A binder for this Gammaproteobacterial glycosidase had to grip a surface made mostly of loops, where exposed aromatic and methionine side chains lay next to charged ones. The chemical problem was to cover the greasy groups while leaving the charges with either a partner or access to water. All structures and binding outcomes described here came from computation, not from measurement.

The target sequence was: MKTKVLATLILAATLAGCAGNPANDTAAASAVSNSPVASCNLPDVAGSGPVRPPMYVTGTFSDGQWMHQEHRRMSYKGDGIYQVIMNNEAGPVNFQFASMGWKPQFTVSGRQLTVGQEGKLIRGGFMKDTRINFTDSGRYVWGFQVDAEGKPKLAAIAQCAE

The starting design, an 89-residue helical minibinder, was: QYFYESIIREFFFQLKAAGFTEAKEELYAIMDESEDEDEAIKMYKILKLMRRLQKQEGLSEKFKKELAKRFKRIKEMYERAKKEEEEEQ

The predicted pose of the binder on its target:
Amino acid sequence: MKTKVLATLILAATLAGCAGNPANDTAAASAVSNSPVASCNLPDVAGSGPVRPPMYVTGTFSDGQWMHQEHRRMSYKGDGIYQVIMNNEAGPVNFQFASMGWKPQFTVSGRQLTVGQEGKLIRGGFMKDTRINFTDSGRYVWGFQVDAEGKPKLAAIAQCAE
Amino acid sequence: QYFYESIIREFFFQLKAAGFTEAKEELYAIMDESEDEDEAIKMYKILKLMRRLQKQEGLSEKFKKELAKRFKRIKEMYERAKKEEEEEQ
Repeated sequence: MKTKVLATLILAATLAGCAGNPANDTAAASAVSNSPVASCNLPDVAGSGPVRPPMYVTGTFSDGQWMHQEHRRMSYKGDGIYQVIMNNEAGPVNFQFASMGWKPQFTVSGRQLTVGQEGKLIRGGFMKDTRINFTDSGRYVWGFQVDAEGKPKLAAIAQCAE
Repeated sequence: QYFYESIIREFFFQLKAAGFTEAKEELYAIMDESEDEDEAIKMYKILKLMRRLQKQEGLSEKFKKELAKRFKRIKEMYERAKKEEEEEQ
């Protein structure tokens, strides 16, 4: 039993001597990802944001390998967030976020992303792809965020409720 | 839209499979250049690389056919990109 009561200073734990709060966070706490980057309900905003050229999700899609397709063109959502919602099948995909000229192109640090979890986004390069596996086919939001200068920060992909 | 990246990836693997190490590394360098490099400039450099390869002795007929096919596709993309730049002025 490790009751680090002093460790509750930062966590909103009550010091009521193990009473009151049900501490039932034994669920896999991987991602209570509430990332706005992967929110399916963000409205469009005016303007194109800090990333000037149109950006796309491009990769190993069955309807077009490494193409810049209109249905994978991303929309600016404000706060440096870019998204596209599209259907994709279960299985692995290798991808990048990229403009038609590949300037810029972005990859996830570590070259792998898990659905429902944020990844650190960095500038990419030729053959520097991100791998992701989709357990289920369905409707997904594909999102990334940059800072005010267009420097990559985060990416996340999540399934959207219908 | 055309499969620019897919065409270049196929060319890269063709060079690797054929053992053309120097050409493969040159293609990688062209594609991995800074974000400041214009896409049309990259296409032009790739076309120049392909023209040099066409002059090499000992190329298999299969390799020659695939090289010519990729050259034509990339040249069409290059010319389209130049035309689009002119129309946006």

In the starting model, the binder's first helix lay across the target's W66, W102, F126 and M127. The target's F126 was surrounded by binder residues E5, I8, R9 and F12 from that helix and Y28 and M31 from the second. Salt bridges joined binder R9 to target D129 and binder E35 to target R123, while the binder's N-terminus rested near target M67, H68 and M100. Each variant was compared with the parent, meaning the best design up to that point. Mutations always refer to the binder.

The first variant combined Y28W and D36N. In the parent, Y28 lay against the target's F126, and the loop residue D36 only grazed the target's K103. The variant ranked about level with the parent, which was retained. W28 still met F126 and N36 still brushed K103, although a backbone hydrogen bond from binder E35 to K103 disappeared. The larger ring found no additional partner, which may explain why it brought no evident benefit.

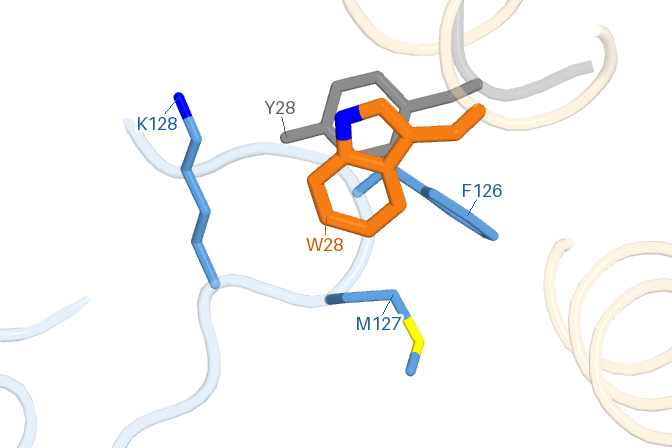
Y28W is shown near target F126, M127 and K128, with the old side chain in gray, the new one in orange and target residues in blue. In every panel, a dashed line is a polar contact in that particular model; some don't hold up in repeat predictions, and the text doesn't count them.

The next variant paired R9Y with Y28M, replacing the tyrosine beside F126 and an arginine that lay along the target's W66, F126 and M127 while pairing with D129. It was expected to be a weaker binder and was set aside. The complex could not be modelled reliably, so no new contacts could be read. Losing either the salt bridge or the aromatic ring at position 28 could have been responsible.

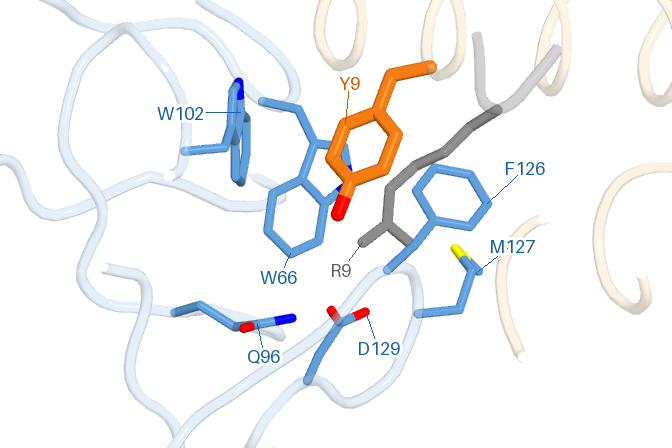
R9Y is shown with target W66, Q96, W102, F126, M127 and D129.

R9E, made alone, reversed the charge of the side chain that had paired with target D129. This variant underperformed the parent in silico, and its placement on the target was uncertain. Arginine offers a long hydrocarbon stem that can lie against aromatic rings and a positive tip that can meet a carboxylate. Glutamate is shorter and would probably be repelled by D129.

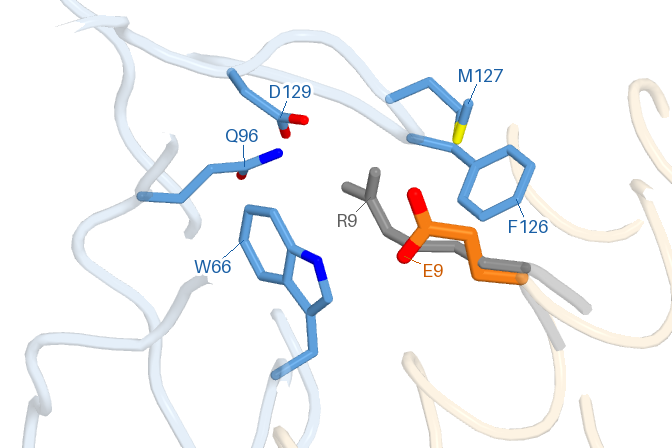
R9E, with the variant laid onto the parent's pose, is shown beside target W66, Q96, F126, M127 and D129.

E5M and I8M were then introduced together in the first helix. E5 had sat among the target's W66, W102 and F126, and I8 had touched F126. The double mutant ranked higher and became the parent. Both methionines kept the partners of the residues they replaced, suggesting that the gain lay in the quality of those contacts. A carboxylate is costly to strip of water, whereas a flexible, nonpolar methionine can mould itself to aromatic faces. That argument favored position 5 as the source, but neither mutation was tested alone.

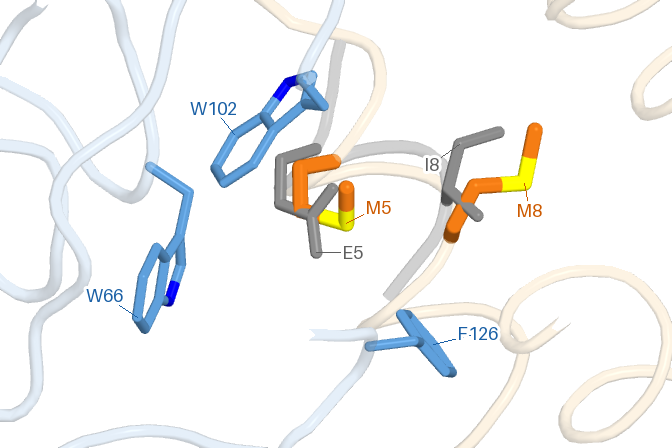
E5M and I8M are shown with target W66, W102 and F126.

On this new parent, R9Y was made by itself, removing the arginine that still spanned target W66, F126 and M127 and reached D129. The variant ranked lower, with no dependable binding geometry, and was dropped. Here the decline could be assigned to position 9. A tyrosine can cover nonpolar surface, but it apparently could not substitute for a flexible side chain with a positive charge.

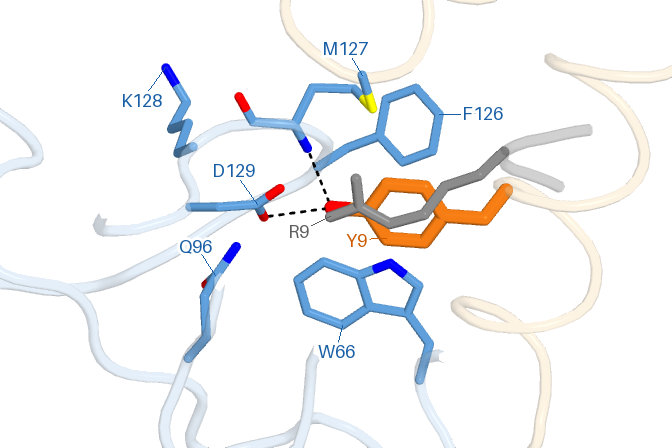
R9Y is shown among target W66, Q96, F126, M127, K128 and D129.

F12I changed a first-helix ring that rested on the target's F126 and M127. The result was expected to be a much weaker binder, and the parent stayed. No trustworthy complex emerged. Isoleucine is also hydrophobic, but it is shorter and branches near the backbone, so the position probably needed the reach and flat face of an aromatic ring.

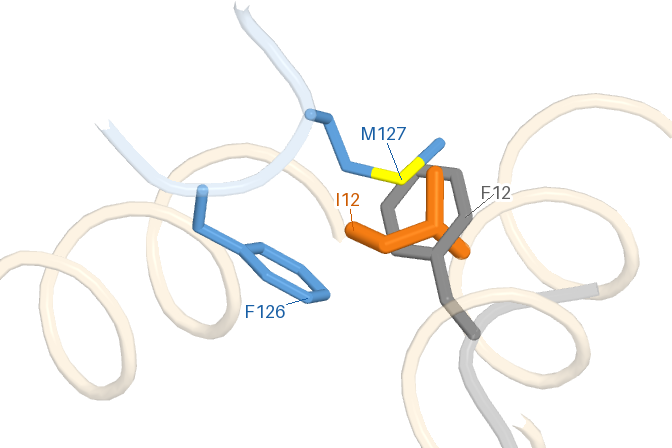
F12I is shown next to target F126 and M127.

Another variant combined R9Y with F20L, again replacing the partner of target D129 and also changing a loop residue with no persistent target contact. It underperformed in silico and was not kept. In its model, Y9 lay against W66, F126, M127 and D129, and made hydrogen bonds to D129 and the M127 backbone. L20 stayed off the interface. Elsewhere, binder Y2 gained contact with target M100, and binder Y28 lost contact with F126. Although F20L may have contributed, the outcome agreed with that of R9Y alone and suggested that neutral hydrogen bonds did not make up for the salt bridge.

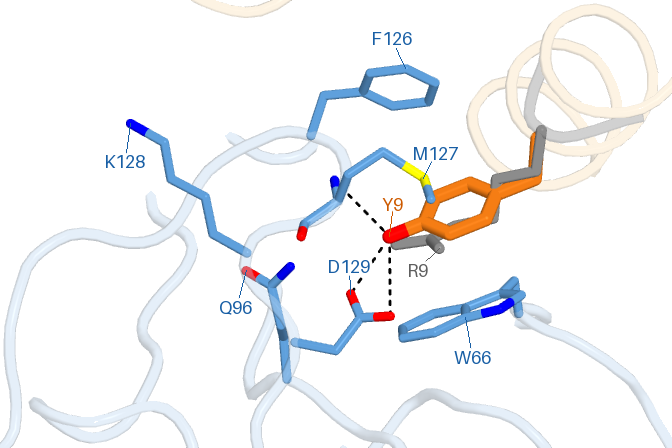
R9Y, from the variant also carrying F20L, is shown with target W66, Q96, F126, M127, K128 and D129.

D32M and D36E altered two acidic residues. In the parent, D32 of the second helix formed a salt bridge with the target's K128, while D36 made only glancing contact with K103. The pair ranked lower and was discarded, and its bound position was unresolved. D32M was the likelier cause, since it removed a charge pair whereas D36E preserved the charge, but the two effects were not separated.

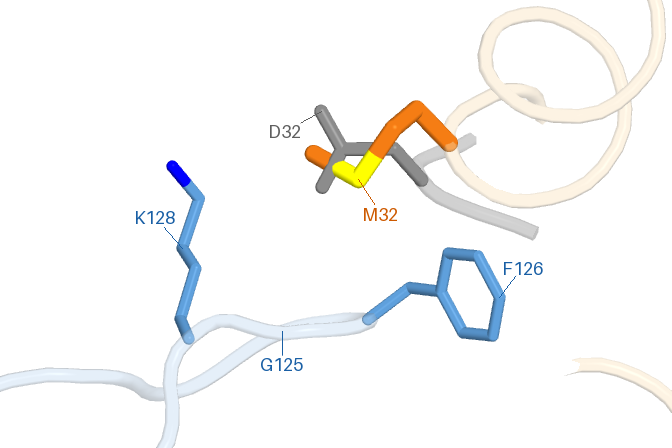
D32M is shown with target G125, F126 and K128.

Y4L and E39N came next. Y4, in the first helix, had no lasting contact with the target, and E39, in the third, just reached the target's G101. The expected binding was essentially unchanged, so the parent remained. Neither L4 nor N39 engaged the target consistently, and little seemed to have been either given up or gained.

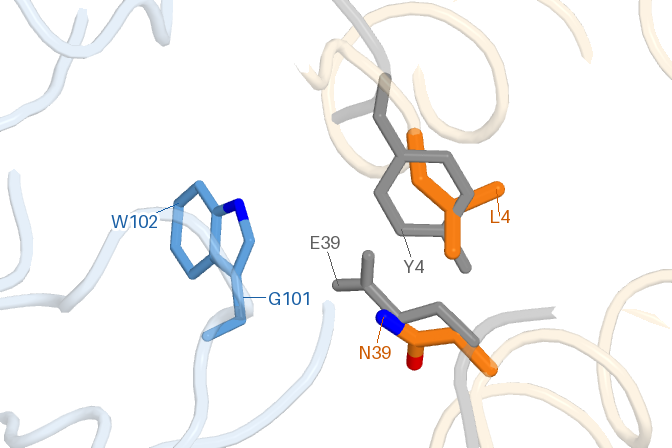
E39N and Y4L are shown near target G101 and W102.

D36R and E39D modified the residues that skimmed target K103 and G101, respectively. This variant performed much like the parent in silico and did not replace it. R36 had no stable target partner, and D39 lightly touched K103. That even a charge reversal was tolerated suggested that the side chain at position 36 mattered little, in contrast to the one at position 9.

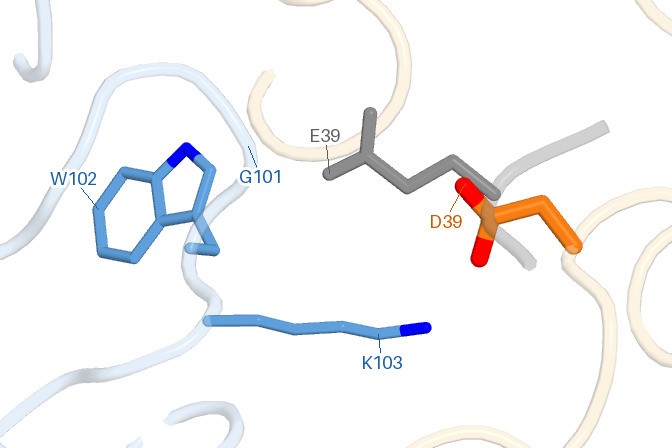
E39D is shown with target G101, W102 and K103.

F12Y was combined with I46V, adding a hydroxyl to the ring against target F126 and M127 and trimming a third-helix residue that made no regular target contact. The variant was expected to be a stronger binder, and both mutations were carried forward. Y12 touched the same target residues as F12, and V46 remained outside the interface. Tyrosine preserved the ring that isoleucine had lacked, but the contacts did not explain the improvement, and an effect of V46 on the binder's own packing could not be excluded.

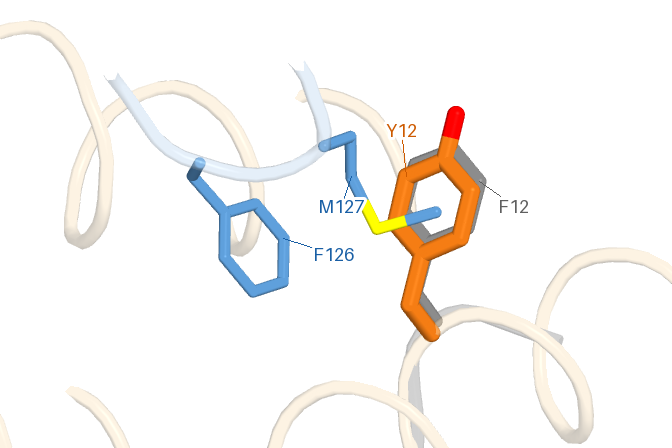
F12Y is shown against target F126 and M127.

M8Y and E35L replaced a methionine touching the target's F126 and a loop glutamate that both lay against the target's R123 and formed a salt bridge with it. The variant ranked far lower and was rejected. Y8 still touched F126 and L35 still touched R123, but the salt bridge was gone. Leucine may have left the arginine partly covered without a countercharge, and the bulkier tyrosine may have crowded F126. Either or both could account for the large decline.

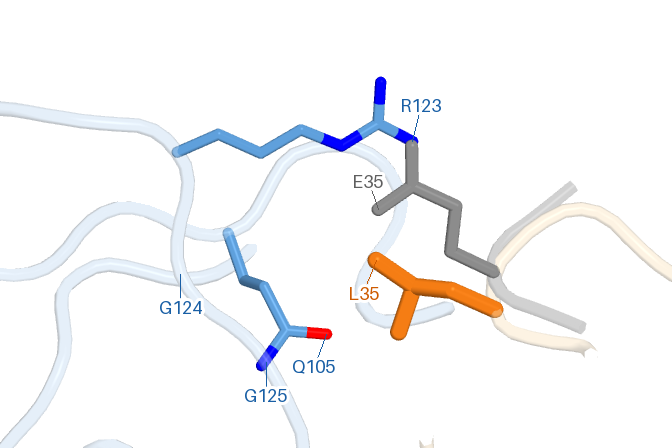
E35L is shown with target Q105, R123, G124 and G125.

E39Y was a single change to a glutamate that, in the current parent, hovered at the edge of the target's M100, G101 and W102. It outperformed the parent in silico and took its place. Y39 settled against G101, where the absence of a side chain leaves the backbone open to a flat ring. Other contacts shifted as well. Binder Y2 formed a backbone-to-backbone hydrogen bond with target H68, binder S6 hydrogen-bonded to the backbone of target Q65, and binder Y28 reached target M127, while binder M8 lost touch with F126. Because the variants carrying N39 or D39 had shown no gain, the benefit plausibly came from the ring's reach and a small reseating of the binder, rather than simply from removing a charge.

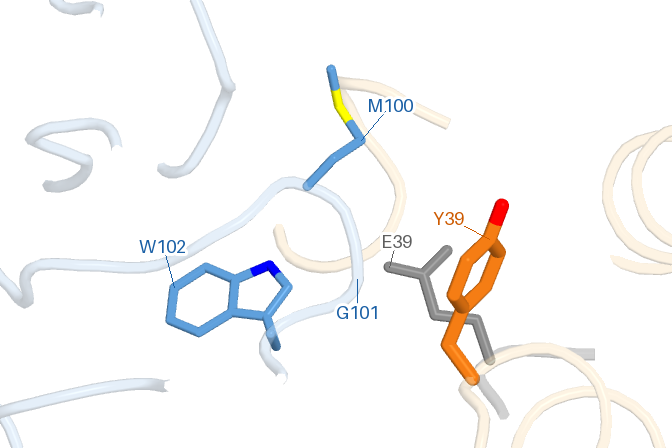
E39Y is shown beside target M100, G101 and W102.

S6P and R9Y were then applied together, replacing the serine bonded to the target's Q65 backbone and the arginine paired with target D129. A much weaker binder was predicted, with no credible docked arrangement, and the parent was kept. R9Y had already been unfavorable alone. Proline probably added to the damage, since it has no hydroxyl for Q65 and no backbone NH for helical hydrogen bonding.

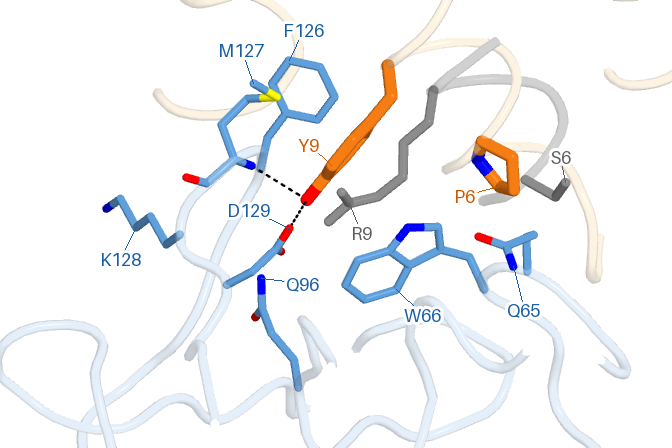
R9Y and S6P are shown with target Q65, W66, Q96, F126, M127, K128 and D129.

Y2A was paired with K72R. Y2 had rested on the target's M67 and H68 and shared a backbone hydrogen bond with H68, whereas K72, in the fourth helix, had no consistent target contact. The variant ranked about the same, and neither mutation was adopted. A2 made only faint contact with target W66, M67, H68 and M100, and R72 stayed clear. The contacts at this end of the chain evidently contributed less than their appearance suggested.

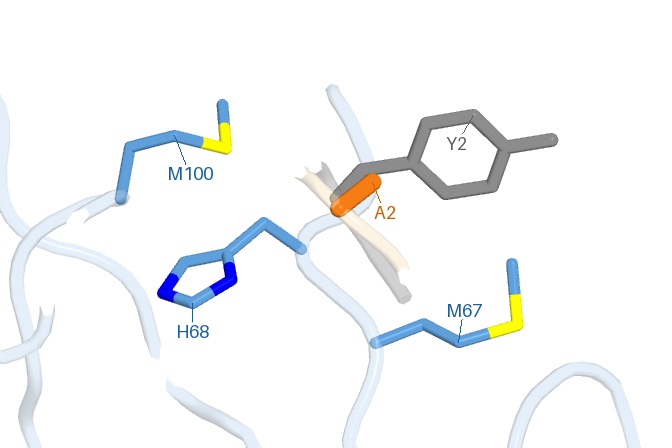
Y2A is shown near target M67, H68 and M100.

The best design overall therefore carried E5M, I8M, F12Y, E39Y and I46V. It ranked far higher than the starting design, and its interface was predicted with confidence.

Its sequence was: QYFYMSIMREFYFQLKAAGFTEAKEELYAIMDESEDEDYAIKMYKVLKLMRRLQKQEGLSEKFKKELAKRFKRIKEMYERAKKEEEEEQ

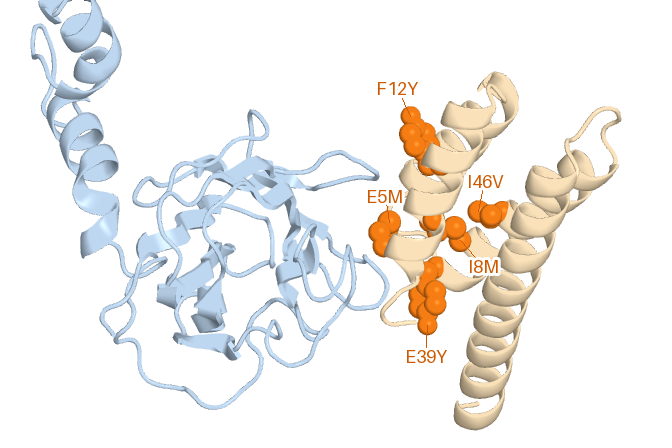
The whole final complex is shown with the target in pale blue, the binder in pale orange and the side chains that differ from the start as orange spheres.

Taken together, the predictions favored a nonpolar and aromatic cover for the target's W66, W102, F126 and M127, supplied by binder M5, Y12, F13, Y28 and M31 and the stem of R9. The best-supported preferences were arginine at position 9, facing target D129, an aromatic ring at position 12, and tyrosine at position 39, against target G101. With less certainty, because the mutations came in pairs, they favored methionines at positions 5 and 8, acidic residues at 32 and 35 opposite target K128 and R123, and serine at 6 beside the target's Q65 backbone. Positions 2, 4 and 36 appeared tolerant. The predictions argued against tyrosine or glutamate at 9, isoleucine at 12 and probably proline at 6, and more generally against trading a salt bridge for extra hydrophobic surface.